The target is an IrrE N-terminal-like domain-containing protein from Acidobacteriota.

Target sequence: MFSDPLVTKLADFVRSVGIGVEACSIDWKSRFPGLDIRQGAVLVDESRLLHPGNILHEAGHIAVHDPVRRCEPKFSPTKGEEMSALAWSYAAAMHLGLGAELVFYPGSFTGWATALVENFVEGRYLGVPLLQRYGMAVEPRLAAERGVQPFPHMLRWVR

Starting binder sequence: MVRVEFEEFEVIKDEDGNVEVKSKKGPLPESFKDNVRFIFKSMPDDEIDEDIKEFVRELYRAYNR

Predicted structure:
């Protein structure tokens, strides 16, 4: 259980789409402060967590990860998986009624956060073509033709 | 001026930061061009490295099977 309502909300959502979230102590060098991925689950050390939105980013990596590679001992995403996880995290934030700055916070992506927010708010969605290739979402230009709601609406949350 | 060559297209960023994506092999999807313009307009020229170029190639493959 988490004490911060925001952390609880994010964890509950991630669990609701079938991705494990485990509270634990993280005393090793991890992917982000207070966060790591282990065996298809997001590990959260709430006492070390700096940016709660990274829960969605880590979940996005699990959601888009190639199932053939899930057994690999080291999590090593491709560039496409990185960008599709980024788009996934935005869709999750929108689904939860939260702001884009939750996942594109200042200092993230080497200072790209403002440009990412502007482009996503204006419908220029980096990484969405890969989500579409995975059957998870459809870009706005194709959504009407296919009779579905466009990204950031997700057709599936897990690849 | 920055010019980056790919097999099927090229990307040109002028001194004012305007980005053009020029196809070598027919029309490119507008969504692809939007993504490439975003990348090249947002990044400092010296950060457009081989990792970024490989991402652009993956993006092209995702749109243009």
């Amino acid at each position: 259980m988490f004490s911060d309502p925001l952390v609880t909300k994010l964890a509950d959502f991630v669990r609701s789409v079938g991705i494990g979230v485990e509270a634990c102590s993280i005393d090793w060098k991890s992917r982000f402060p207070g966060l790591d991925i282990r065996q298809g689950a997001v590990l959260v050390d709430e006492s070390r967590l700096l940016h709660p939105g990274n829960i969605l980013h880590e979940a996005g990596h699990i959601a888009v990860h190639d199932p053939v590679r899930r057994c690999e001992p080291k999590f090593s995403p491709t560039k496409g998986e990185e960008m599709s996880a980024l788009a996934w995290s935005y869709a999750a934030a929108m689904h939860l009624g939260l702001g884009a700055e939750l996942v594109f916070y200042p200092g993230s992506f080497t200072g790209w956060a403002t440009a990412l927010v502007e482009n996503f708010v204006e419908g220029r969605y980096l990484g969405v073509p890969l989500l579409q290739r995975y059957g998870m979402a459809v870009e706005p230009r194709l959504a009407a033709e296919r009779g579905v709601q466009p990204f950031p609406h997700m057709l599936r949350w897990v690849r | 001026m920055v010019r980056v060559e790919f097999e099927e297209f090229e990307v040109i960023k002028d001194e004012d930061g305007n980005v053009e994506v020029k196809s070598k092999k027919g029309p490119l999807p507008e969504s692809f061009k939007d993504n490439v313009r975003f990348i090249f307009k947002s990044m400092p020229d010296d950060e457009i490295d081989e990792d970024i170029k490989e991402f652009v190639r993956e993006l092209y493959r995702a749109y243009n099977r």

Every structure here is modelled, and every verdict on binding is a prediction drawn from those models, not a measurement.

The first candidate makes the edit Arg65→Asp at the binder's C-terminus, where the arginine lies close to another positive side chain, target Arg133. It ranks higher than the starting design and becomes the current lead. Asp65 forms a salt bridge with that target arginine, so the gain probably comes from turning a repulsion into an attraction.

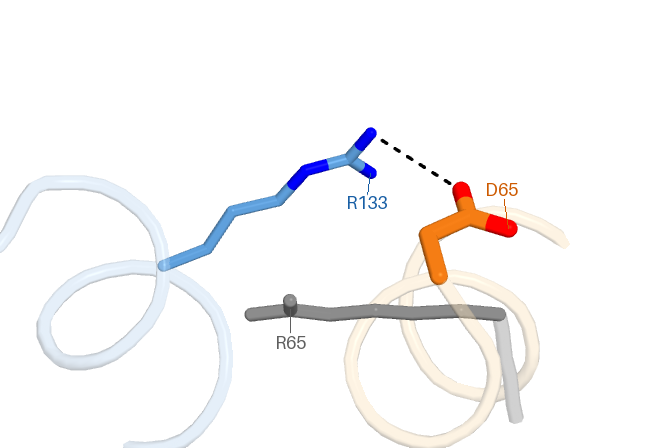
Arg65→Asp beside target Arg133, with the old side chain in gray, the new one in orange and the target in blue. These views use one predicted model apiece and draw its polar contacts as dashes; some don't hold up in repeat predictions, and the text doesn't count them.

Asn35→Asp alters a residue in the binder's first helix that hydrogen-bonds to the target backbone at Tyr125 and Gly127 and rests against Leu126 and Pro129. The edit is predicted to be harmless, but is not kept. Asp35 retains only the contact with target Leu126, and binder Glu30, Ser31 and Asp34 lose their links to target Glu139 and Arg141. The contacts do not explain why these losses cost so little.

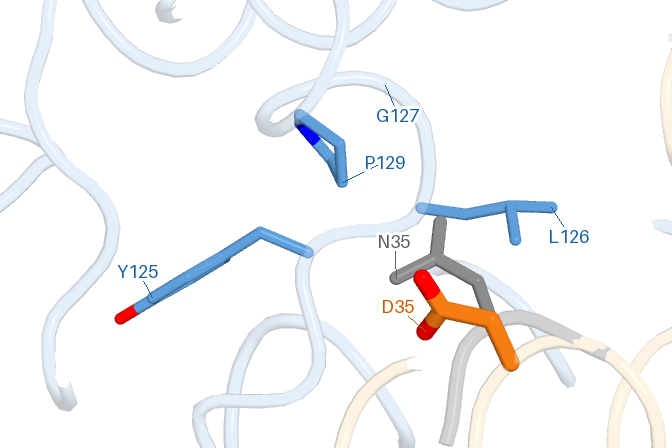
Asn35→Asp with target Tyr125, Leu126, Gly127 and Pro129.

Glu30→Arg reverses the charge of a first-helix residue that lies against target Arg141. This candidate ranks lower than the current lead. No reliable bound arrangement emerges for it, though repulsion between the two arginines is a plausible cause.

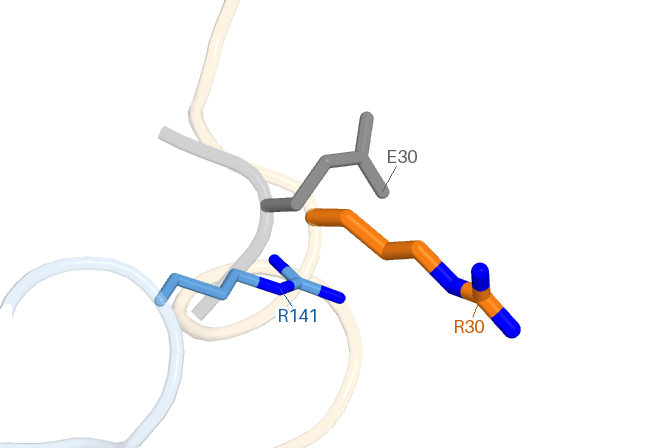
Glu30→Arg next to target Arg141.

In the binder's second helix, Phe55→Lys replaces a ring that contacts target Lys79, Gly80, Met83, Leu126 and Leu130. The edit is predicted to be harmful, and the binder's placement becomes uncertain. Lysine would bring a charge into a largely nonpolar patch, close to the target's own lysine, which likely makes it a poor substitute for the ring.

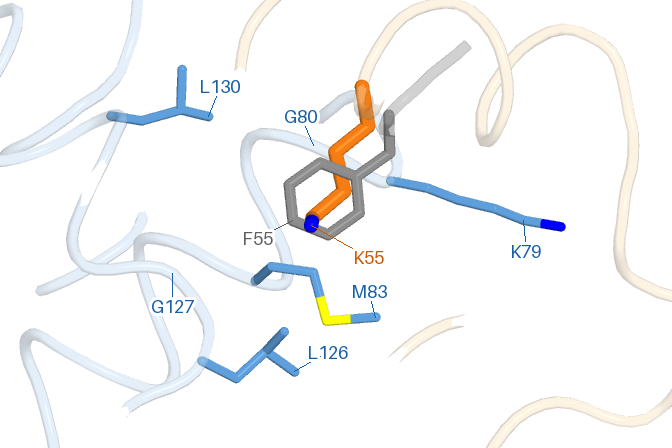
Phe55→Lys among target Lys79, Gly80, Met83, Leu126 and Leu130.

Phe38→Leu shrinks a first-helix side chain that reaches target Trp112, Ala115, Leu116, Asn119, Phe120 and Leu126. The candidate ranks about level with the current lead, which stays in place. Leu38 touches target Asn119, Arg124 and Leu126. Elsewhere, binder Glu58 gains a hydrogen bond to target Thr78, while binder Asn35 and Phe55 shed some contacts. A fairly large aliphatic group seems able to stand in for the ring, perhaps helped by the new bond.

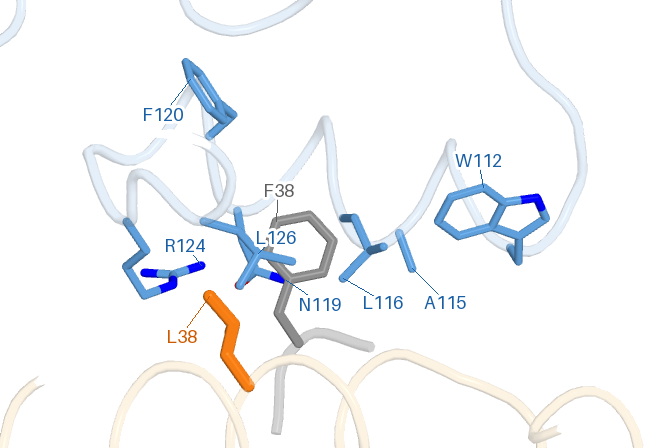
Phe38→Leu with target Trp112, Ala115, Leu116, Asn119, Phe120, Arg124 and Leu126.

Ile52→Glu puts an acid in the second helix, where the isoleucine leans on target Lys79. The result ranks lower, and its modelled complex is too uncertain to read. Although glutamate could in principle pair with lysine, the isoleucine may be more useful for covering the lysine's hydrocarbon stem or supporting the binder's own fold.

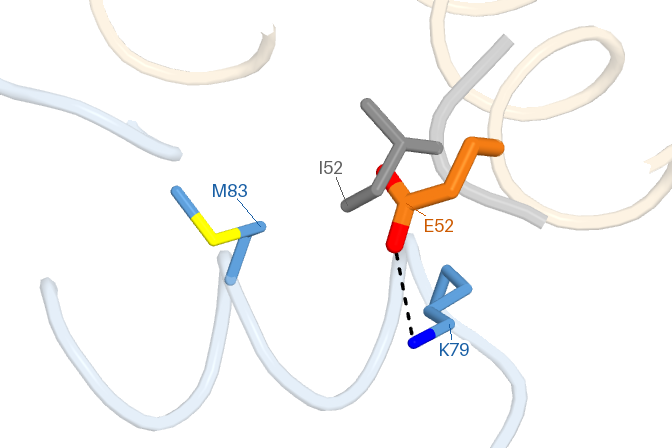
Ile52→Glu near target Lys79 and Met83.

Asp51→Ser edits the neighbouring binder residue, which also touches target Lys79. It is predicted to be helpful and joins Asp65 in the current lead. Ser51 keeps the same contact, and the only other difference is that binder Phe38 no longer reaches target Phe120, so the contacts leave the gain unexplained. The aspartate makes no salt bridge to the lysine in the model, which may be why its charge is dispensable.

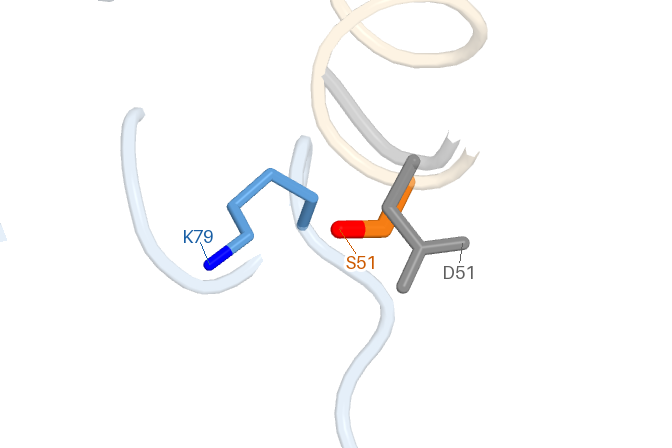
Asp51→Ser beside target Lys79.

Phe55→Tyr adds a hydroxyl to the binder ring that sits among target Lys79, Gly80, Met83, Leu126 and Leu130. This candidate ranks far lower. Tyr55 loses touch with target Lys79 and Leu126, and binder Asn35 gives up its hydrogen bonds to target Tyr125 and Gly127 along with its contact to Pro129. The site apparently accommodates a polar tip poorly, as the lysine edit also suggests, and the added bulk may shift the neighbouring helix.

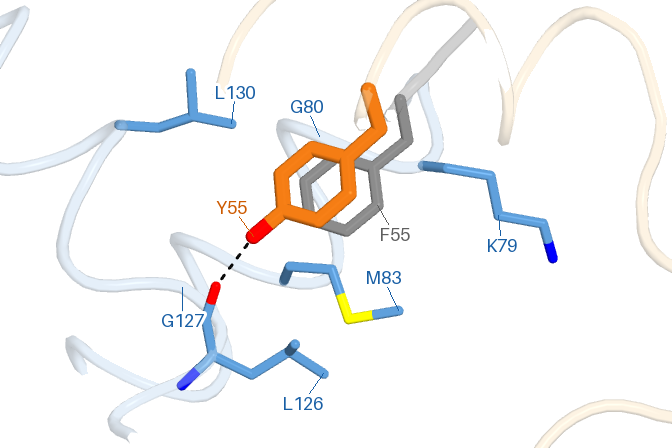
Phe55→Tyr among target Lys79, Gly80, Met83, Leu126 and Leu130.

Tyr63→Phe removes a hydroxyl near the end of the second helix, where the tyrosine lies against target Pro129 and Glu139 and hydrogen-bonds to the latter. The edit is predicted to be harmful. Phe63 keeps only the proline contact, binder Asn35 loses its bond to target Tyr125, and the packing around binder Phe38 changes. The missing hydrogen bond to the target glutamate is the simplest explanation.

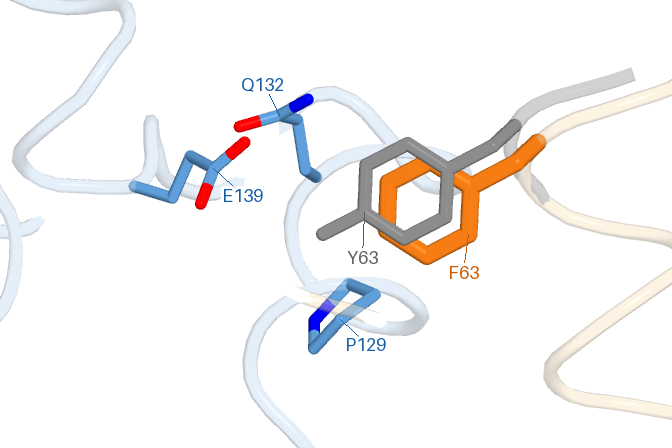
Tyr63→Phe with target Pro129, Gln132 and Glu139.

Ser42→Val changes a first-helix residue that only grazes target Trp112 and Ala115. The candidate ranks far higher and becomes the current lead, now carrying Val42, Ser51 and Asp65. Val42 settles against target Trp112. Binder Ile39 trades target Leu126 for Met83 and Trp112, and binder Asp34 picks up target Arg124. A nonpolar side chain probably covers the tryptophan better than a small hydroxyl does, and the surrounding adjustments may add to the benefit.

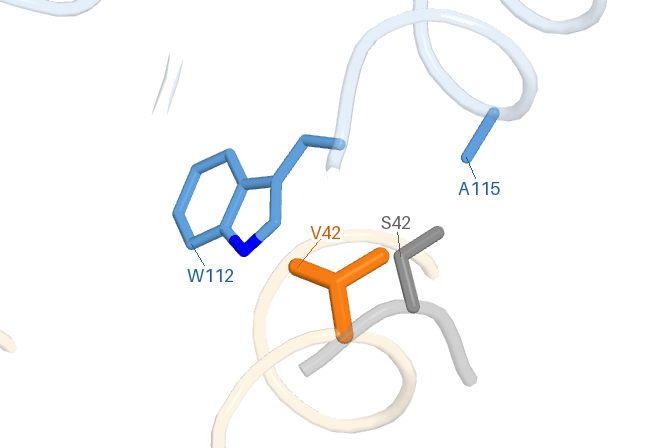
Ser42→Val beside target Trp112 and Ala115.

Phe38→Ala removes the binder ring that now contacts target Ala115, Leu116, Asn119 and Leu126. It is predicted to be very harmful, and the model cannot place this binder with confidence. Since leucine is tolerated here in an earlier lead, the position likely needs hydrophobic bulk more than aromaticity, and a methyl group supplies too little.

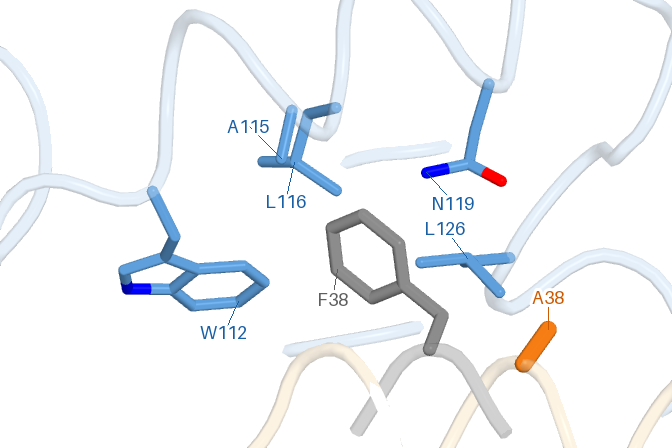
Phe38→Ala with target Trp112, Ala115, Leu116, Asn119 and Leu126.

Tyr63→His puts a smaller, more polar ring where the binder's tyrosine meets target Pro129 and bonds to Glu139. It ranks far below the current lead. His63 touches only the proline. Histidine can donate a hydrogen bond, but is probably too short to make this one, and it offers less nonpolar surface than phenylalanine.

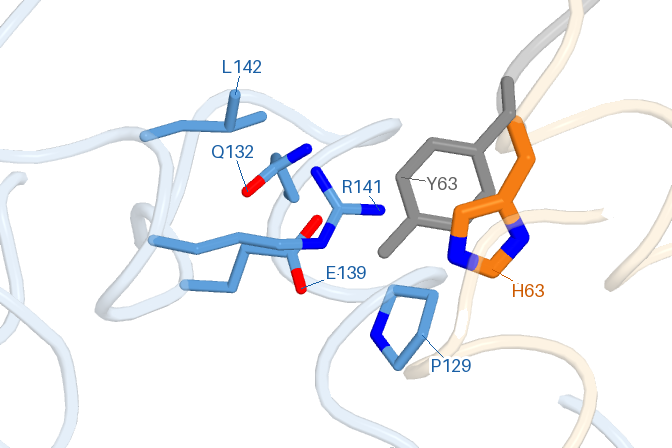
Tyr63→His with target Pro129, Gln132, Glu139, Arg141 and Leu142.

Tyr63→Asn replaces the same partner of target Pro129 and Glu139 with a small amide. The edit is predicted to be strongly harmful. Asn63 holds on to the proline alone, while binder Ile39 regains target Leu126. Together, the substitutions at position 63 suggest that both the large ring and the hydroxyl at its tip contribute.

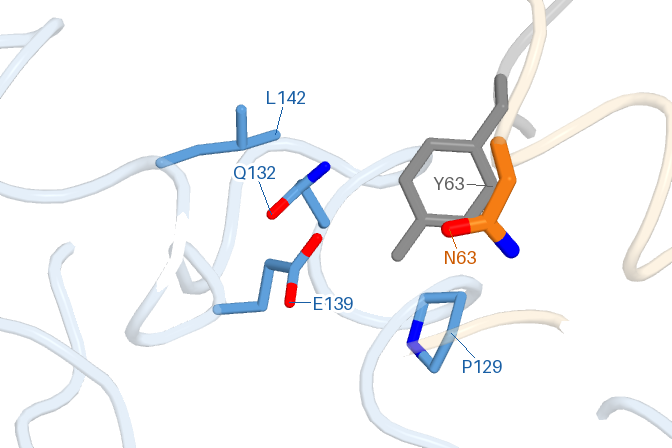
Tyr63→Asn with target Pro129, Gln132, Glu139 and Leu142.

Ile39→Thr makes a first-helix side chain smaller and more polar where it contacts target Met83 and Trp112. The candidate ranks much lower. Thr39 has no stable contact with the target. Binder Glu30 loses target Arg141, which binder Tyr63 now touches, and binder Asn35 parts from target Tyr125 and Pro129. A hydroxyl likely suits this greasy surface poorly, with effects that spread along the helix.

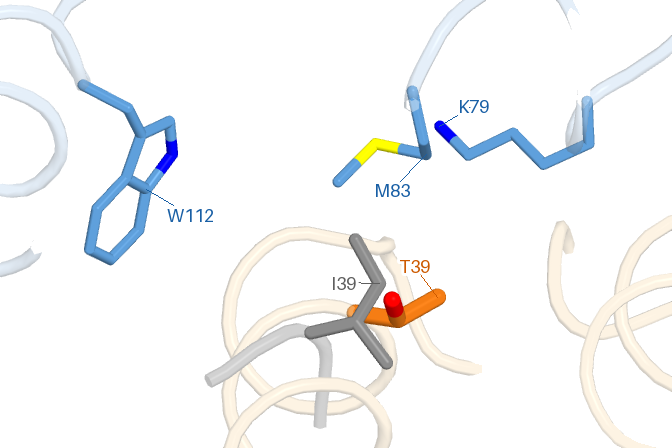
Ile39→Thr near target Lys79, Met83 and Trp112.

Ser51→Asn revisits a second-helix position that touches target Lys79. The ranking is essentially unchanged, and the current lead keeps serine. Asn51 makes the same contact, suggesting that either small, neutral polar residue will serve.

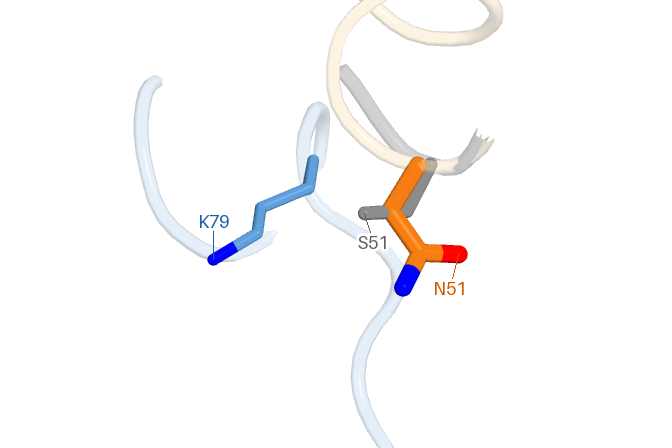
Ser51→Asn beside target Lys79.

Ala62→Trp greatly enlarges a second-helix residue that sits against target Pro129 and Arg133. This edit is predicted to be very harmful and yields no dependable model of the complex. Because even alanine reaches the target here, there is probably no room for an indole ring.

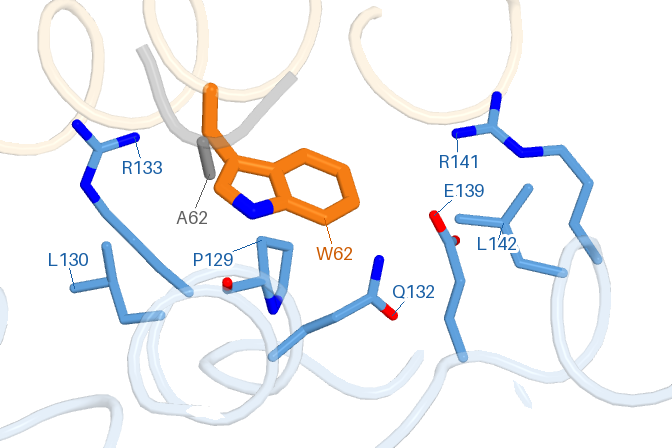
Ala62→Trp with target Pro129, Leu130, Gln132, Arg133 and nearby residues.

Ile39→Val trims one carbon from the binder side chain lying on target Met83 and Trp112. It is predicted to be harmless, though isoleucine stays in the current lead. Val39 only brushes target Met83 and Leu126, while binder Phe38 gains a contact with target Trp112. Valine and threonine are similar in size and shape, so their different outcomes point to polarity as threonine's main problem.

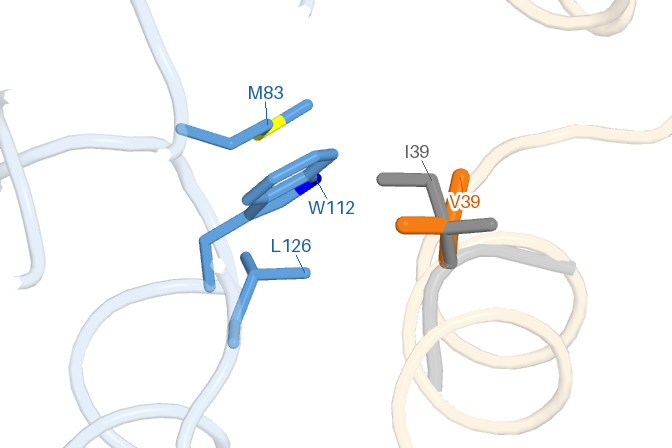
Ile39→Val near target Met83, Trp112 and Leu126.

Asn35→Asp returns on the current lead, where the asparagine hydrogen-bonds to the target backbone at Arg124, Tyr125 and Gly127 and contacts Leu126 and Pro129. This time the candidate ranks far lower. Asp35 keeps only target Leu126. Binder Glu30 and Ser31 lose target Arg141 and Glu139 respectively, and the packing of binder Ile39 and Val42 shifts. Aspartate lacks the amide's ability to donate hydrogen bonds to backbone carbonyls. That may matter more now that the network includes target Arg124, although the contacts do not fully explain why the same edit is harmless in an earlier lead.

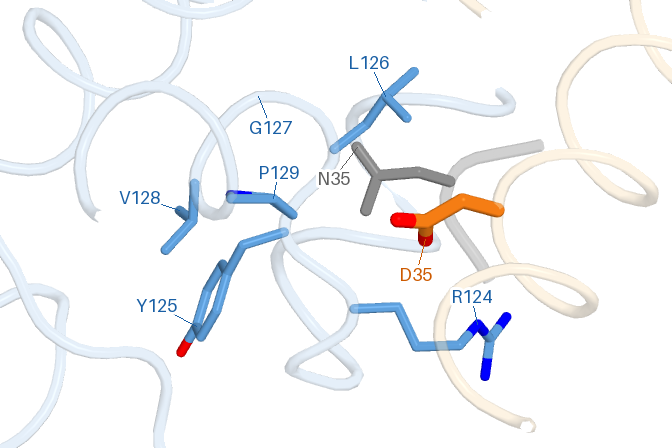
Asn35→Asp along target residues Arg124 to Pro129.

Asp34→Asn removes the charge from a first-helix residue that touches target Arg124 and forms a salt bridge with Arg141. It ranks lower than the current lead. Asn34 keeps the first contact but loses the bridge, and binder Glu30 and Tyr63 lose their packing against target Arg141 and Glu139 respectively. With the shape nearly unchanged, the missing charge is the likely cause.

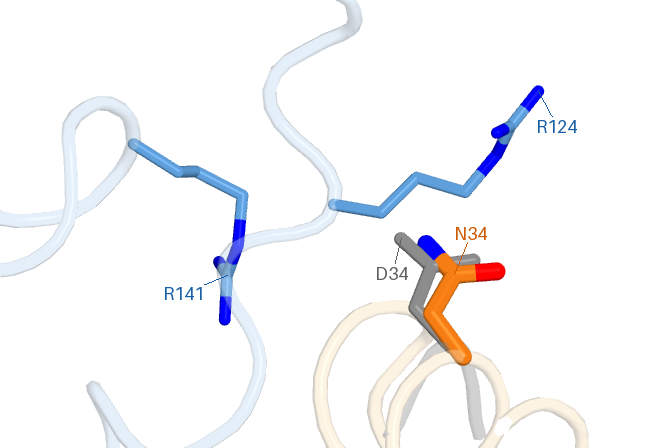
Asp34→Asn with target Arg124 and Arg141.

The best design overall is Ser42→Val/Asp51→Ser/Arg65→Asp. It ranks far higher than the starting binder, and its interface is predicted with confidence.

Final binder sequence: MVRVEFEEFEVIKDEDGNVEVKSKKGPLPESFKDNVRFIFKVMPDDEIDESIKEFVRELYRAYND

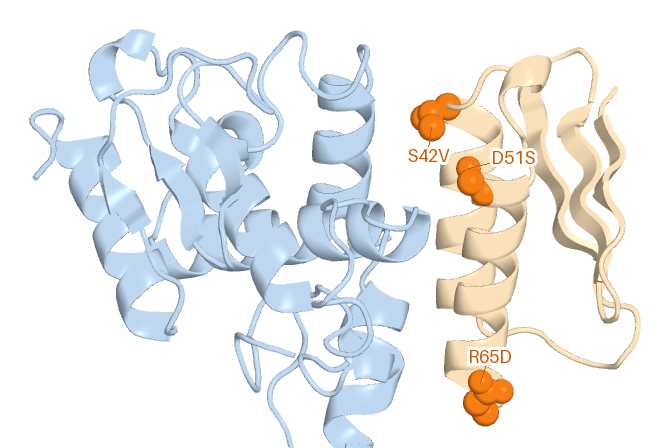
The final complex, with the target in pale blue, the binder in pale orange and the side chains of binder Val42, Ser51 and Asp65 as orange spheres.

Against this target, the predictions favor a binder with a nonpolar centre covering target Met83, Trp112, Leu116, Leu126 and Leu130. On the binder, that means phenylalanine at 55, a large hydrophobic residue such as phenylalanine or leucine at 38, isoleucine or valine at 39, and valine at 42, the source of the largest predicted gain. Beside target Lys79, they prefer isoleucine at 52 and a neutral serine or asparagine at 51 to an acid at either position.

Around that centre, they favor precise polar partners: binder Asn35 for the backbone of the target's Arg124 to Gly127 loop, binder Tyr63 for target Pro129 and Glu139, and acids facing the target's arginines, with binder Glu30 and Asp34 at Arg141 and binder Asp65 at Arg133. They argue against positive charge at binder positions 30 and 65, polar groups at 39 and 55, a very small residue at 38 and a bulky one at 62. Even close substitutes for binder Asp34, Asn35 and Tyr63 are best avoided, and an edit predicted to be harmless in one lead needs checking again in the next.